Biochemist: The target is a polymerase beta nucleotidyltransferase domain-containing protein from the Bacteroidota/Chlorobiota group.

Target sequence: MTEIIKNSIRKITSLCEKLKVEKLWIFGSATNSSFSADSDVDFLVSFENLKPEDYAENYFLLAENLEEILGRDVDLVTVNSLSNPYFIQSVEESKTLIYDRHNQEILI

Starting minibinder: NLIRRIFMTILRKILASLVFEFYAYYSPRYGMTVEQILMIGRKLRKKYDNIPFDDEDEHRQKLKKQHEELIQEFLNQ

A model of the two together, with the target as the first chain:
């Protein structure tokens, strides 16, 4: 887990609660030692069951607020948008759960 | 910066509205998910980040055209 995520975990948790996130993970370079000050942070998200217009708004708000919290660009990928099997495997190998709506304890 | 926040709010509202509109059209006809349309909308949002505009309706029509072009590109893969 990168220090930038640990330092921001309470803000990220509050944001996820507000925006009806079910689960949030980081994956890719943010999970290993190759992460640098210029690296994007890759997030994988599943939302609670939302109406399409609320889902779209909350997706954009989540991405914008994560960028503000972390001071860098983020990539925000939804669980249901994954279709490439090699990418899915890569995500599954590196993903780290950082928020779970059903478990209020800090996971990292 | 208040002006930047206003443009970003308008841009977000436009793109969220377009996601809903395209979902209503493309889901029943092509089986597209709201997530697929959303991810395409995210690319446009990043492209237009910090780009000011004078006319919200003109800007929306430009974004709508570009969003649909990317949806069509996605469907032709």

Structural biologist: All the structures and binding effects we discuss are computed, not measured.

Biochemist: What does Leu38His do to the binder?

Structural biologist: Predicted affinity falls sharply. Leu38, on binder helix 2, nestles among target Tyr55, Ala56, Tyr59 and Phe60, and with histidine the binder cannot be placed reliably. A polar ring probably suits this hydrophobic patch poorly.

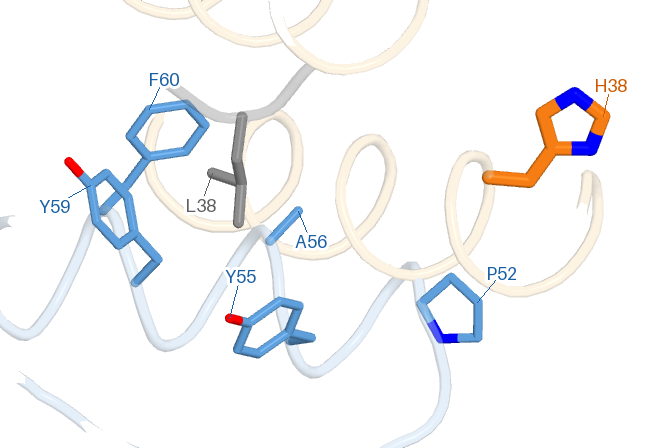
Leu38His overlaid on the starting pose, with the old side chain gray, the new one orange, and target Pro52, Tyr55, Ala56, Tyr59 and Phe60 blue. Throughout, dashed lines are the polar contacts of just the one model drawn; only those that persist from model to model count as bonds in the text.

Biochemist: And Tyr23Ala, on helix 1?

Structural biologist: Predicted binding is essentially unchanged. The tyrosine rests against target Pro52, while alanine finds no lasting partner, so that contact seems dispensable. The starting design remains the incumbent, the best so far and the basis for the next variant.

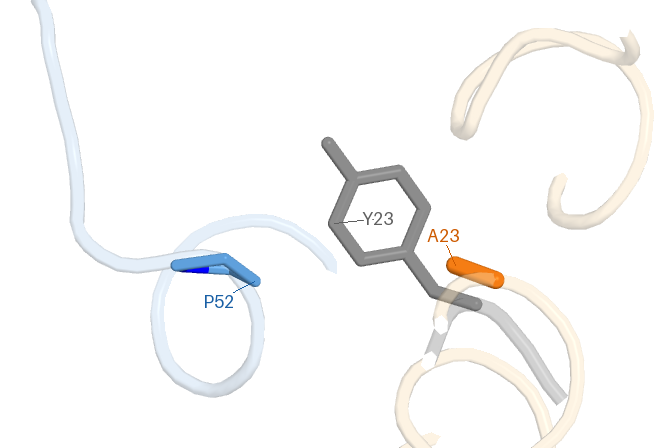
Tyr23Ala beside target Pro52.

Biochemist: How about Lys13Ser + Val34Leu + Arg42Gly + Lys46Leu?

Structural biologist: It roughly ties in silico and is not kept. Binder positions 13, 42 and 46 give up salt bridges to target Glu57, Glu67 and Asp75, respectively. New contacts may compensate: binder Leu34 reaches target Pro52, and binder Arg45 meets target Phe60 while switching its salt bridge from Glu64 to Glu67.

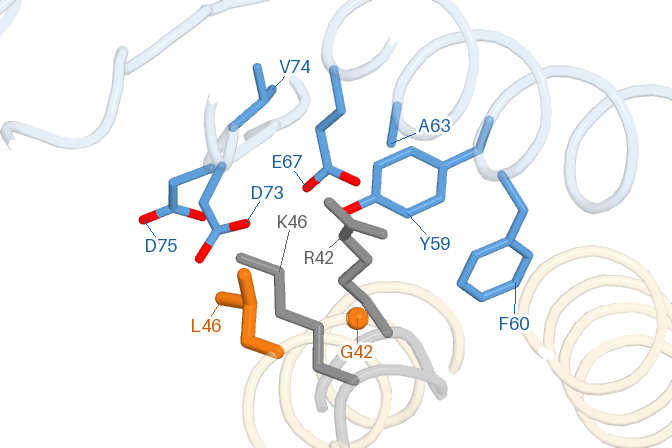
Arg42Gly + Lys46Leu with target Tyr59, Phe60, Glu67, Val74 and Asp75.

Biochemist: What happens with Ala16Gln?

Structural biologist: The calculation disfavors it. Ala16, on binder helix 1, lies against target Ala56 and Glu57, and the variant has no dependable bound arrangement. There may be too little room for glutamine.

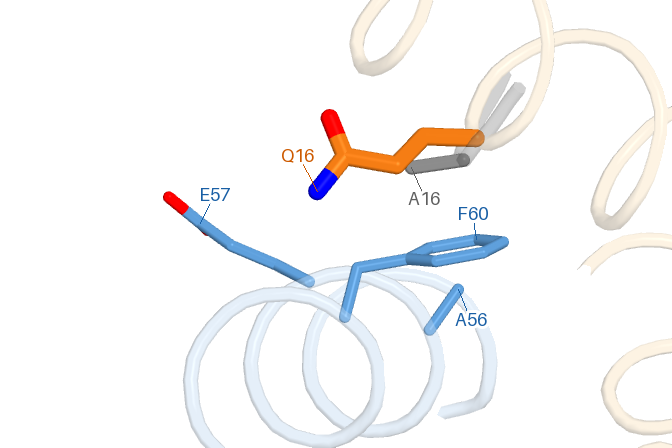
Ala16Gln near target Ala56, Glu57 and Phe60.

Biochemist: And Arg12Lys + Phe20His + Glu35Leu + Arg45Gln?

Structural biologist: That is a far poorer predicted binder, and its placement is uncertain. In the incumbent, both arginines pair with target Glu64, the phenylalanine covers target Pro52 and Glu53, and the glutamate hydrogen-bonds to target Tyr55 and Asn80. This variant alone cannot show which change matters most.

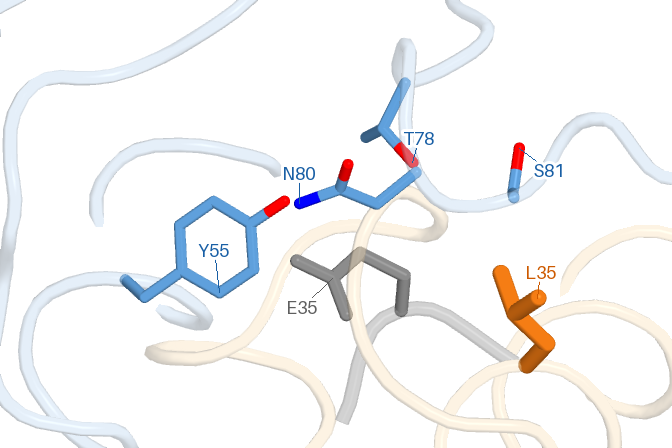
Glu35Leu overlaid on the starting pose, with target Tyr55, Thr78, Asn80 and Ser81.

Biochemist: What about Arg12Met?

Structural biologist: Predicted affinity rises greatly, and this becomes the incumbent. Arg12, on binder helix 1, lies against target Phe60 and Leu61 and forms a salt bridge with Glu64. Methionine touches the same residues without a charge, which probably suits the hydrophobic pair better. Binder Arg5, Met8 and Arg42 also gain contacts with target Asn65, Glu64 and Ala63, respectively, though binder Val34 eases away from target Tyr55.

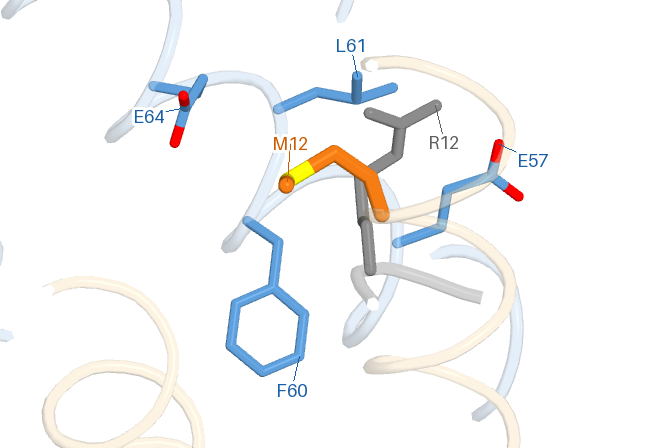
Arg12Met with target Glu57, Phe60, Leu61 and Glu64.

Biochemist: How does Val34Leu fare on that background?

Structural biologist: Predicted binding stays about level, so valine remains. On binder helix 2, valine only grazes target Tyr55, whereas leucine leans on both Tyr55 and Pro52. The added contact brings no evident benefit.

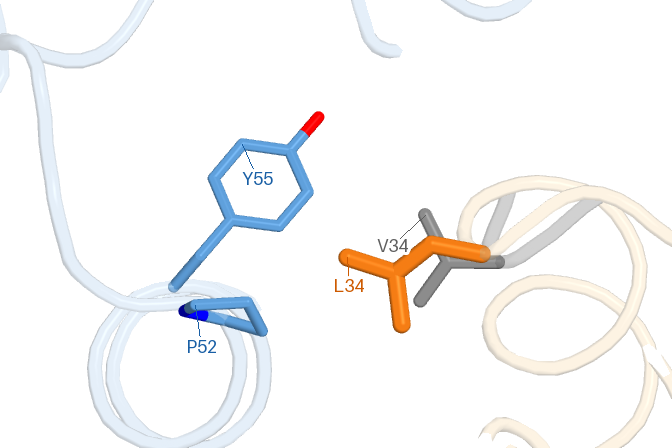
Val34Leu beside target Pro52 and Tyr55.

Biochemist: And Met8Arg + Met12Arg + Leu15Met + Arg42Asp?

Structural biologist: It underperforms badly in silico. Binder positions 8 and 15 keep their target partners, Glu64 and Phe60, but the favorable methionine at 12 is gone. Binder Asp42 hydrogen-bonds to target Tyr59 and loses the arginine's salt bridges to Glu64 and Glu67. Both the reversal at 12 and charge repulsion at 42 plausibly contribute.

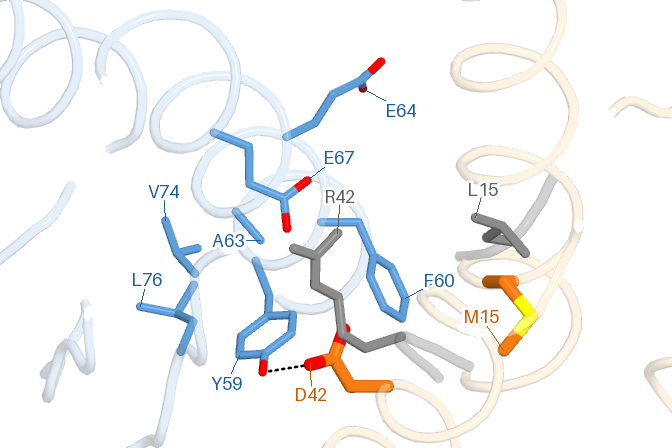
Arg42Asp + Leu15Met with target Tyr59, Phe60, Glu64 and Glu67.

Biochemist: What comes of Ala16Val + Glu35Asp + Arg42Ser + Arg45Trp?

Structural biologist: Predicted binding is reduced. The valine and tryptophan reach target Phe60, and the aspartate adds a hydrogen bond to target Thr78. However, replacing the arginines removes their salt bridges to target Glu64 and Glu67, which may outweigh those gains.

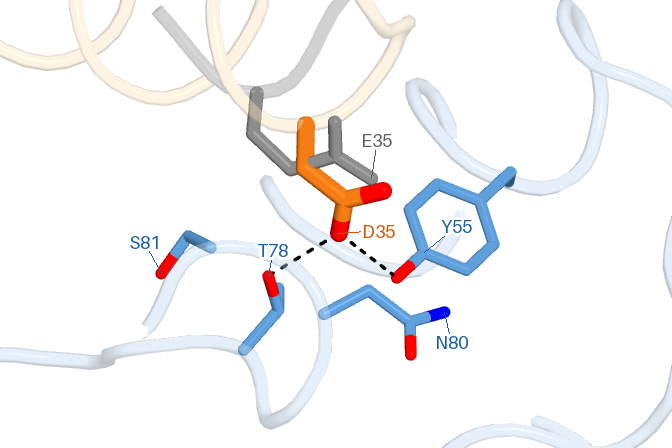
Glu35Asp with target Tyr55, Thr78, Asn80 and Ser81.

Biochemist: What about Lys46Leu by itself?

Structural biologist: It is a poorer predicted binder. Lys46, on binder helix 2, pairs with target Asp75, while leucine merely brushes target Glu67. Binder Arg42 also loses its hydrogen bond to the backbone of target Val74. A positive charge appears useful beside this acidic stretch, although the earlier combination tolerates its loss.

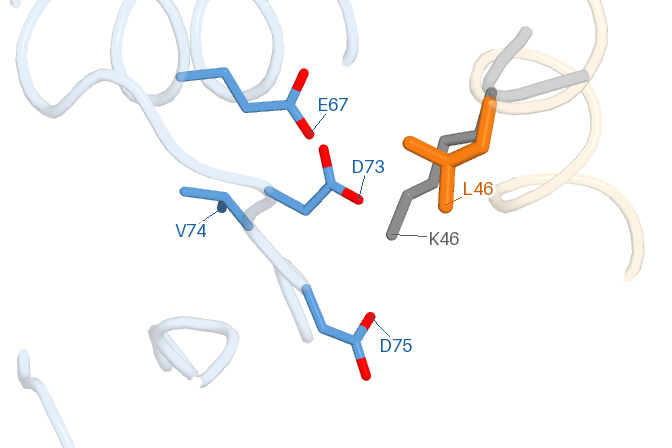
Lys46Leu near target Glu67, Asp73, Val74 and Asp75.

Biochemist: And Glu35Gln?

Structural biologist: Predicted affinity falls. At this helix 2 position, glutamine keeps the hydrogen bond to target Tyr55 and the contacts with Asn80 and Ser81, so its own contacts do not explain the result. The missing charge may matter, as may binder Arg42 losing its hold on target Tyr59 and Val74.

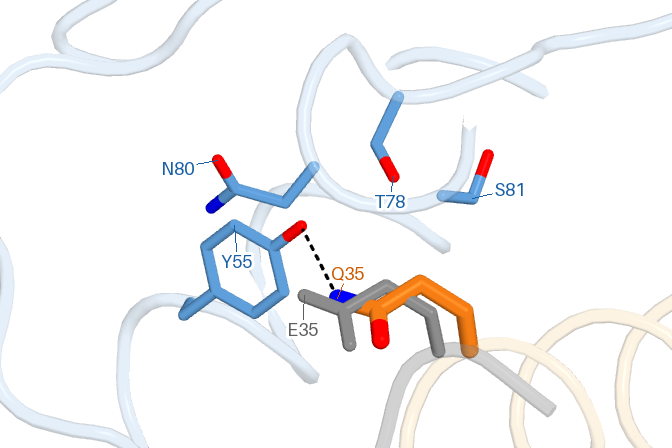
Glu35Gln with target Tyr55, Thr78, Asn80 and Ser81.

Biochemist: How does Leu15Ala compare?

Structural biologist: It is strongly disfavored by the calculation. Either side chain reaches target Phe60 from binder helix 1, but alanine presumably buries much less of the ring. Nearby, binder Met12 and Lys13 lose their snug fit against target Glu64 and Glu57.

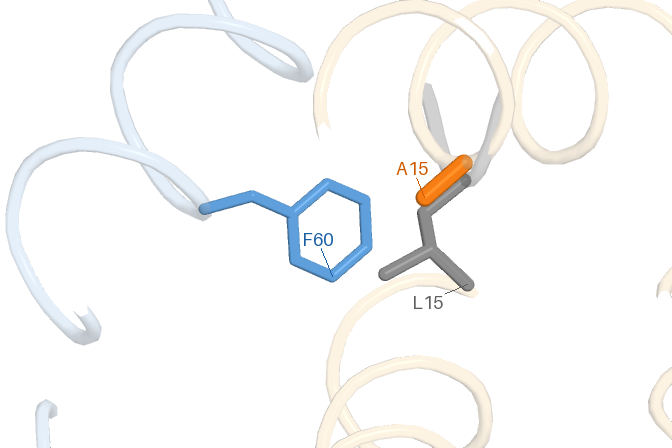
Leu15Ala beside target Phe60.

Biochemist: What does Glu35Leu do alone?

Structural biologist: Predicted binding is greatly reduced, and no trustworthy complex emerges. Leucine cannot reproduce the glutamate's hydrogen bond to target Tyr55 and is probably a poor neighbor for polar Asn80 and Ser81. That could account for much of the loss in the earlier combination containing it.

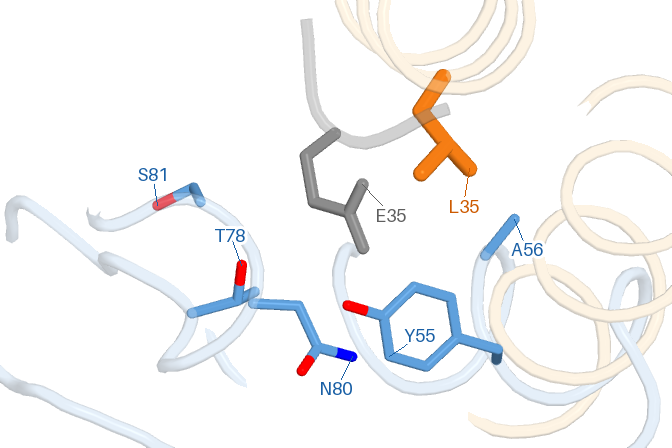
Glu35Leu overlaid on the incumbent's pose, with target Tyr55, Thr78, Asn80 and Ser81.

Biochemist: And Ala16Ile?

Structural biologist: It underperforms in silico by a wide margin. Isoleucine retains the contacts with target Ala56 and Glu57 and adds Phe60, but binder Arg5, Met8 and Lys13 all lose contacts. The extra bulk may nudge helix 1 out of place, consistent with glutamine also faring poorly here.

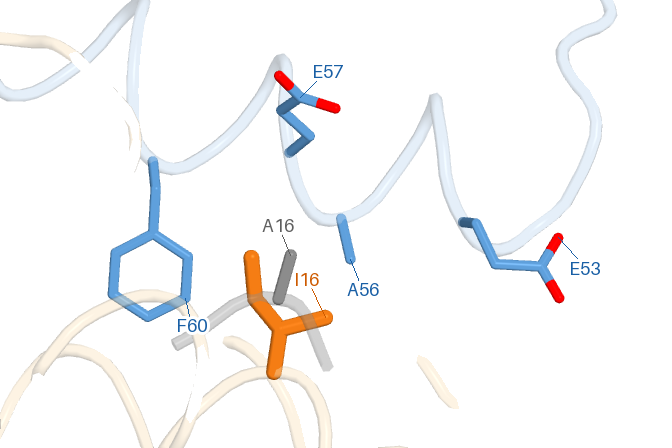
Ala16Ile near target Glu53, Ala56, Glu57 and Phe60.

Biochemist: What about Leu15Val + Gly41Lys + Arg42Lys + Lys46Phe?

Structural biologist: Predicted affinity falls steeply, with no clear binding geometry. In the incumbent, binder Leu15 meets target Phe60 and binder Gly41 skims it, while binder Arg42 and Lys46 form salt bridges. Disturbed packing around that ring and altered charge pairing are both possible causes.

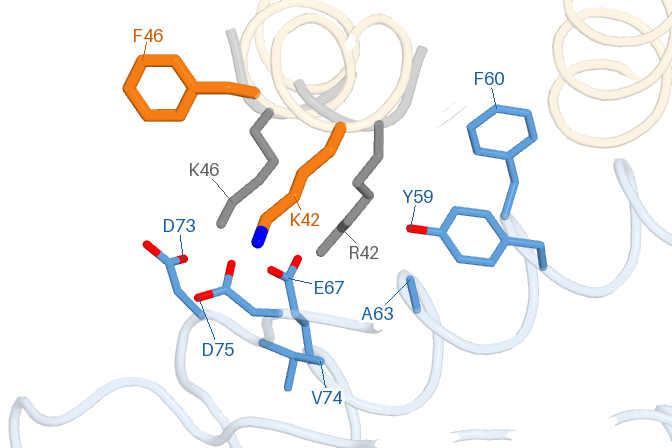
Arg42Lys + Lys46Phe overlaid on the incumbent's pose, with target Tyr59, Phe60, Glu67 and Asp75.

Biochemist: And Arg5Lys + Lys13Arg + Ala16Ile + Glu35Arg?

Structural biologist: The calculation heavily disfavors it and leaves its position unresolved. In the incumbent, binder Arg5 engages target Asn65 and Glu68, and binder Lys13 pairs with target Glu57. Those substitutions preserve charge, but Ala16Ile is costly alone, and Glu35Arg reverses the charge beside target Tyr55. The latter two are the likelier causes.

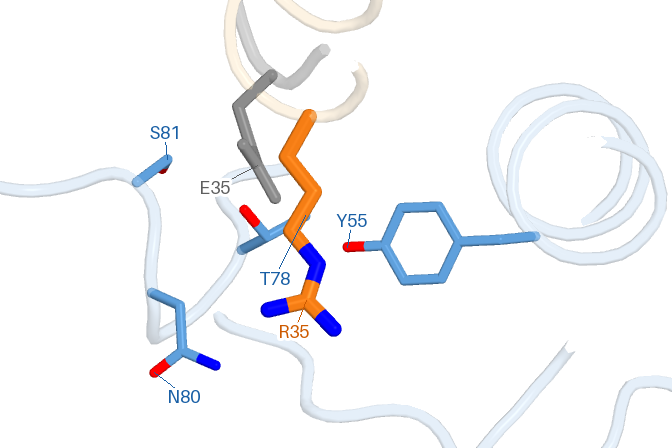
Glu35Arg with target Tyr55, Thr78, Asn80 and Ser81.

Biochemist: How about Phe20Val + Glu35Asp + Leu38Val + Met39Arg?

Structural biologist: It outperforms the incumbent in silico and replaces it. Binder Met39 hardly reaches the target, whereas Arg39 pairs with target Asp75 and hydrogen-bonds to the backbone of Leu76. Binder Lys46 shifts from target Asp75 to Glu67 and Asp73, and binder Asp35 adds a hydrogen bond to target Thr78. Binder Val20 touches target Pro52 and Glu53, while binder Val38 gives up target Tyr55 but keeps Ala56, Tyr59 and Phe60. The extended polar network may explain the gain, but no substitution is isolated.

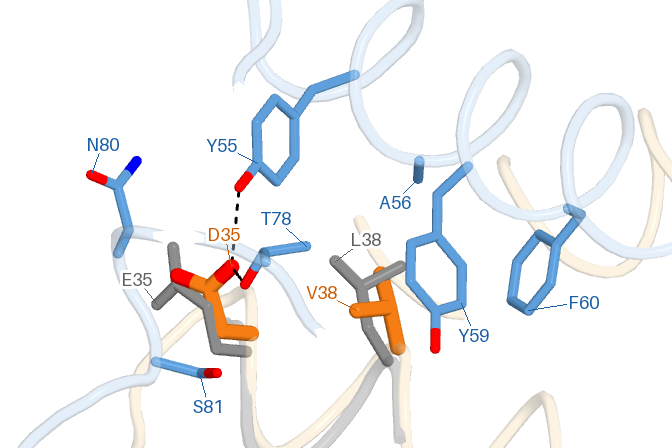
Glu35Asp + Leu38Val with target Tyr55, Ala56, Tyr59, Phe60, Thr78, Asn80 and Ser81.

Biochemist: What does Arg42Ser do on that background?

Structural biologist: It gives a much poorer predicted binder. Arg42, on binder helix 2, runs along target Tyr59 and Ala63 and forms salt bridges with Glu64 and Glu67. Serine touches only target Phe60, and binder Arg39 loses its backbone hydrogen bond. Arginine's reach and charge seem important here, though the earlier tie involving Arg42Gly suggests that this depends on the surrounding residues.

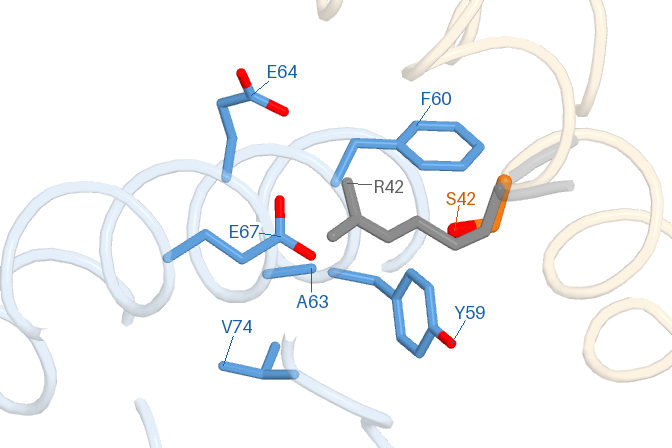
Arg42Ser with target Tyr59, Phe60, Ala63, Glu64 and Glu67.

Biochemist: Which design ranks highest overall?

Structural biologist: The one carrying Arg12Met + Phe20Val + Glu35Asp + Leu38Val + Met39Arg. It is a far better predicted binder than the start, with a confidently modelled interface.

Its sequence: NLIRRIFMTILMKILASLVVEFYAYYSPRYGMTVDQIVRIGRKLRKKYDNIPFDDEDEHRQKLKKQHEELIQEFLNQ

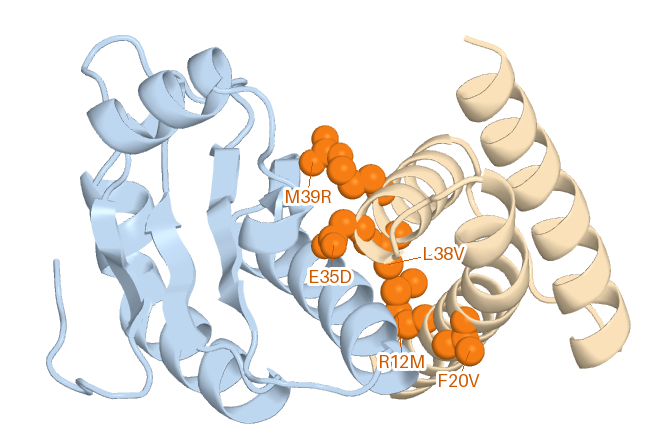
The final complex, with the target pale blue, the binder pale orange and side chains that differ from the start as orange spheres.

Biochemist: So what does this target want from a binder?

Structural biologist: The predictions favor a hydrophobic center over target Ala56, Tyr59, Phe60 and Leu61. The binder supplies it with methionine at 12, the clearest single gain, leucine at 15, a small alanine at 16, and valine or leucine at 38. They also favor an acidic side chain at binder position 35, hydrogen-bonding to target Tyr55. Long, positive side chains at binder positions 42 and 46, and possibly 39, suit target Glu64, Glu67, Asp73 and Asp75.

On the binder, the calculations argue against enlarging 16, trimming 15 to alanine, putting histidine at 38, removing the acid at 35, or dropping the charge at 42 or 46 without compensation. Extra contact with target Pro52 from binder positions 23 or 34 makes little predicted difference.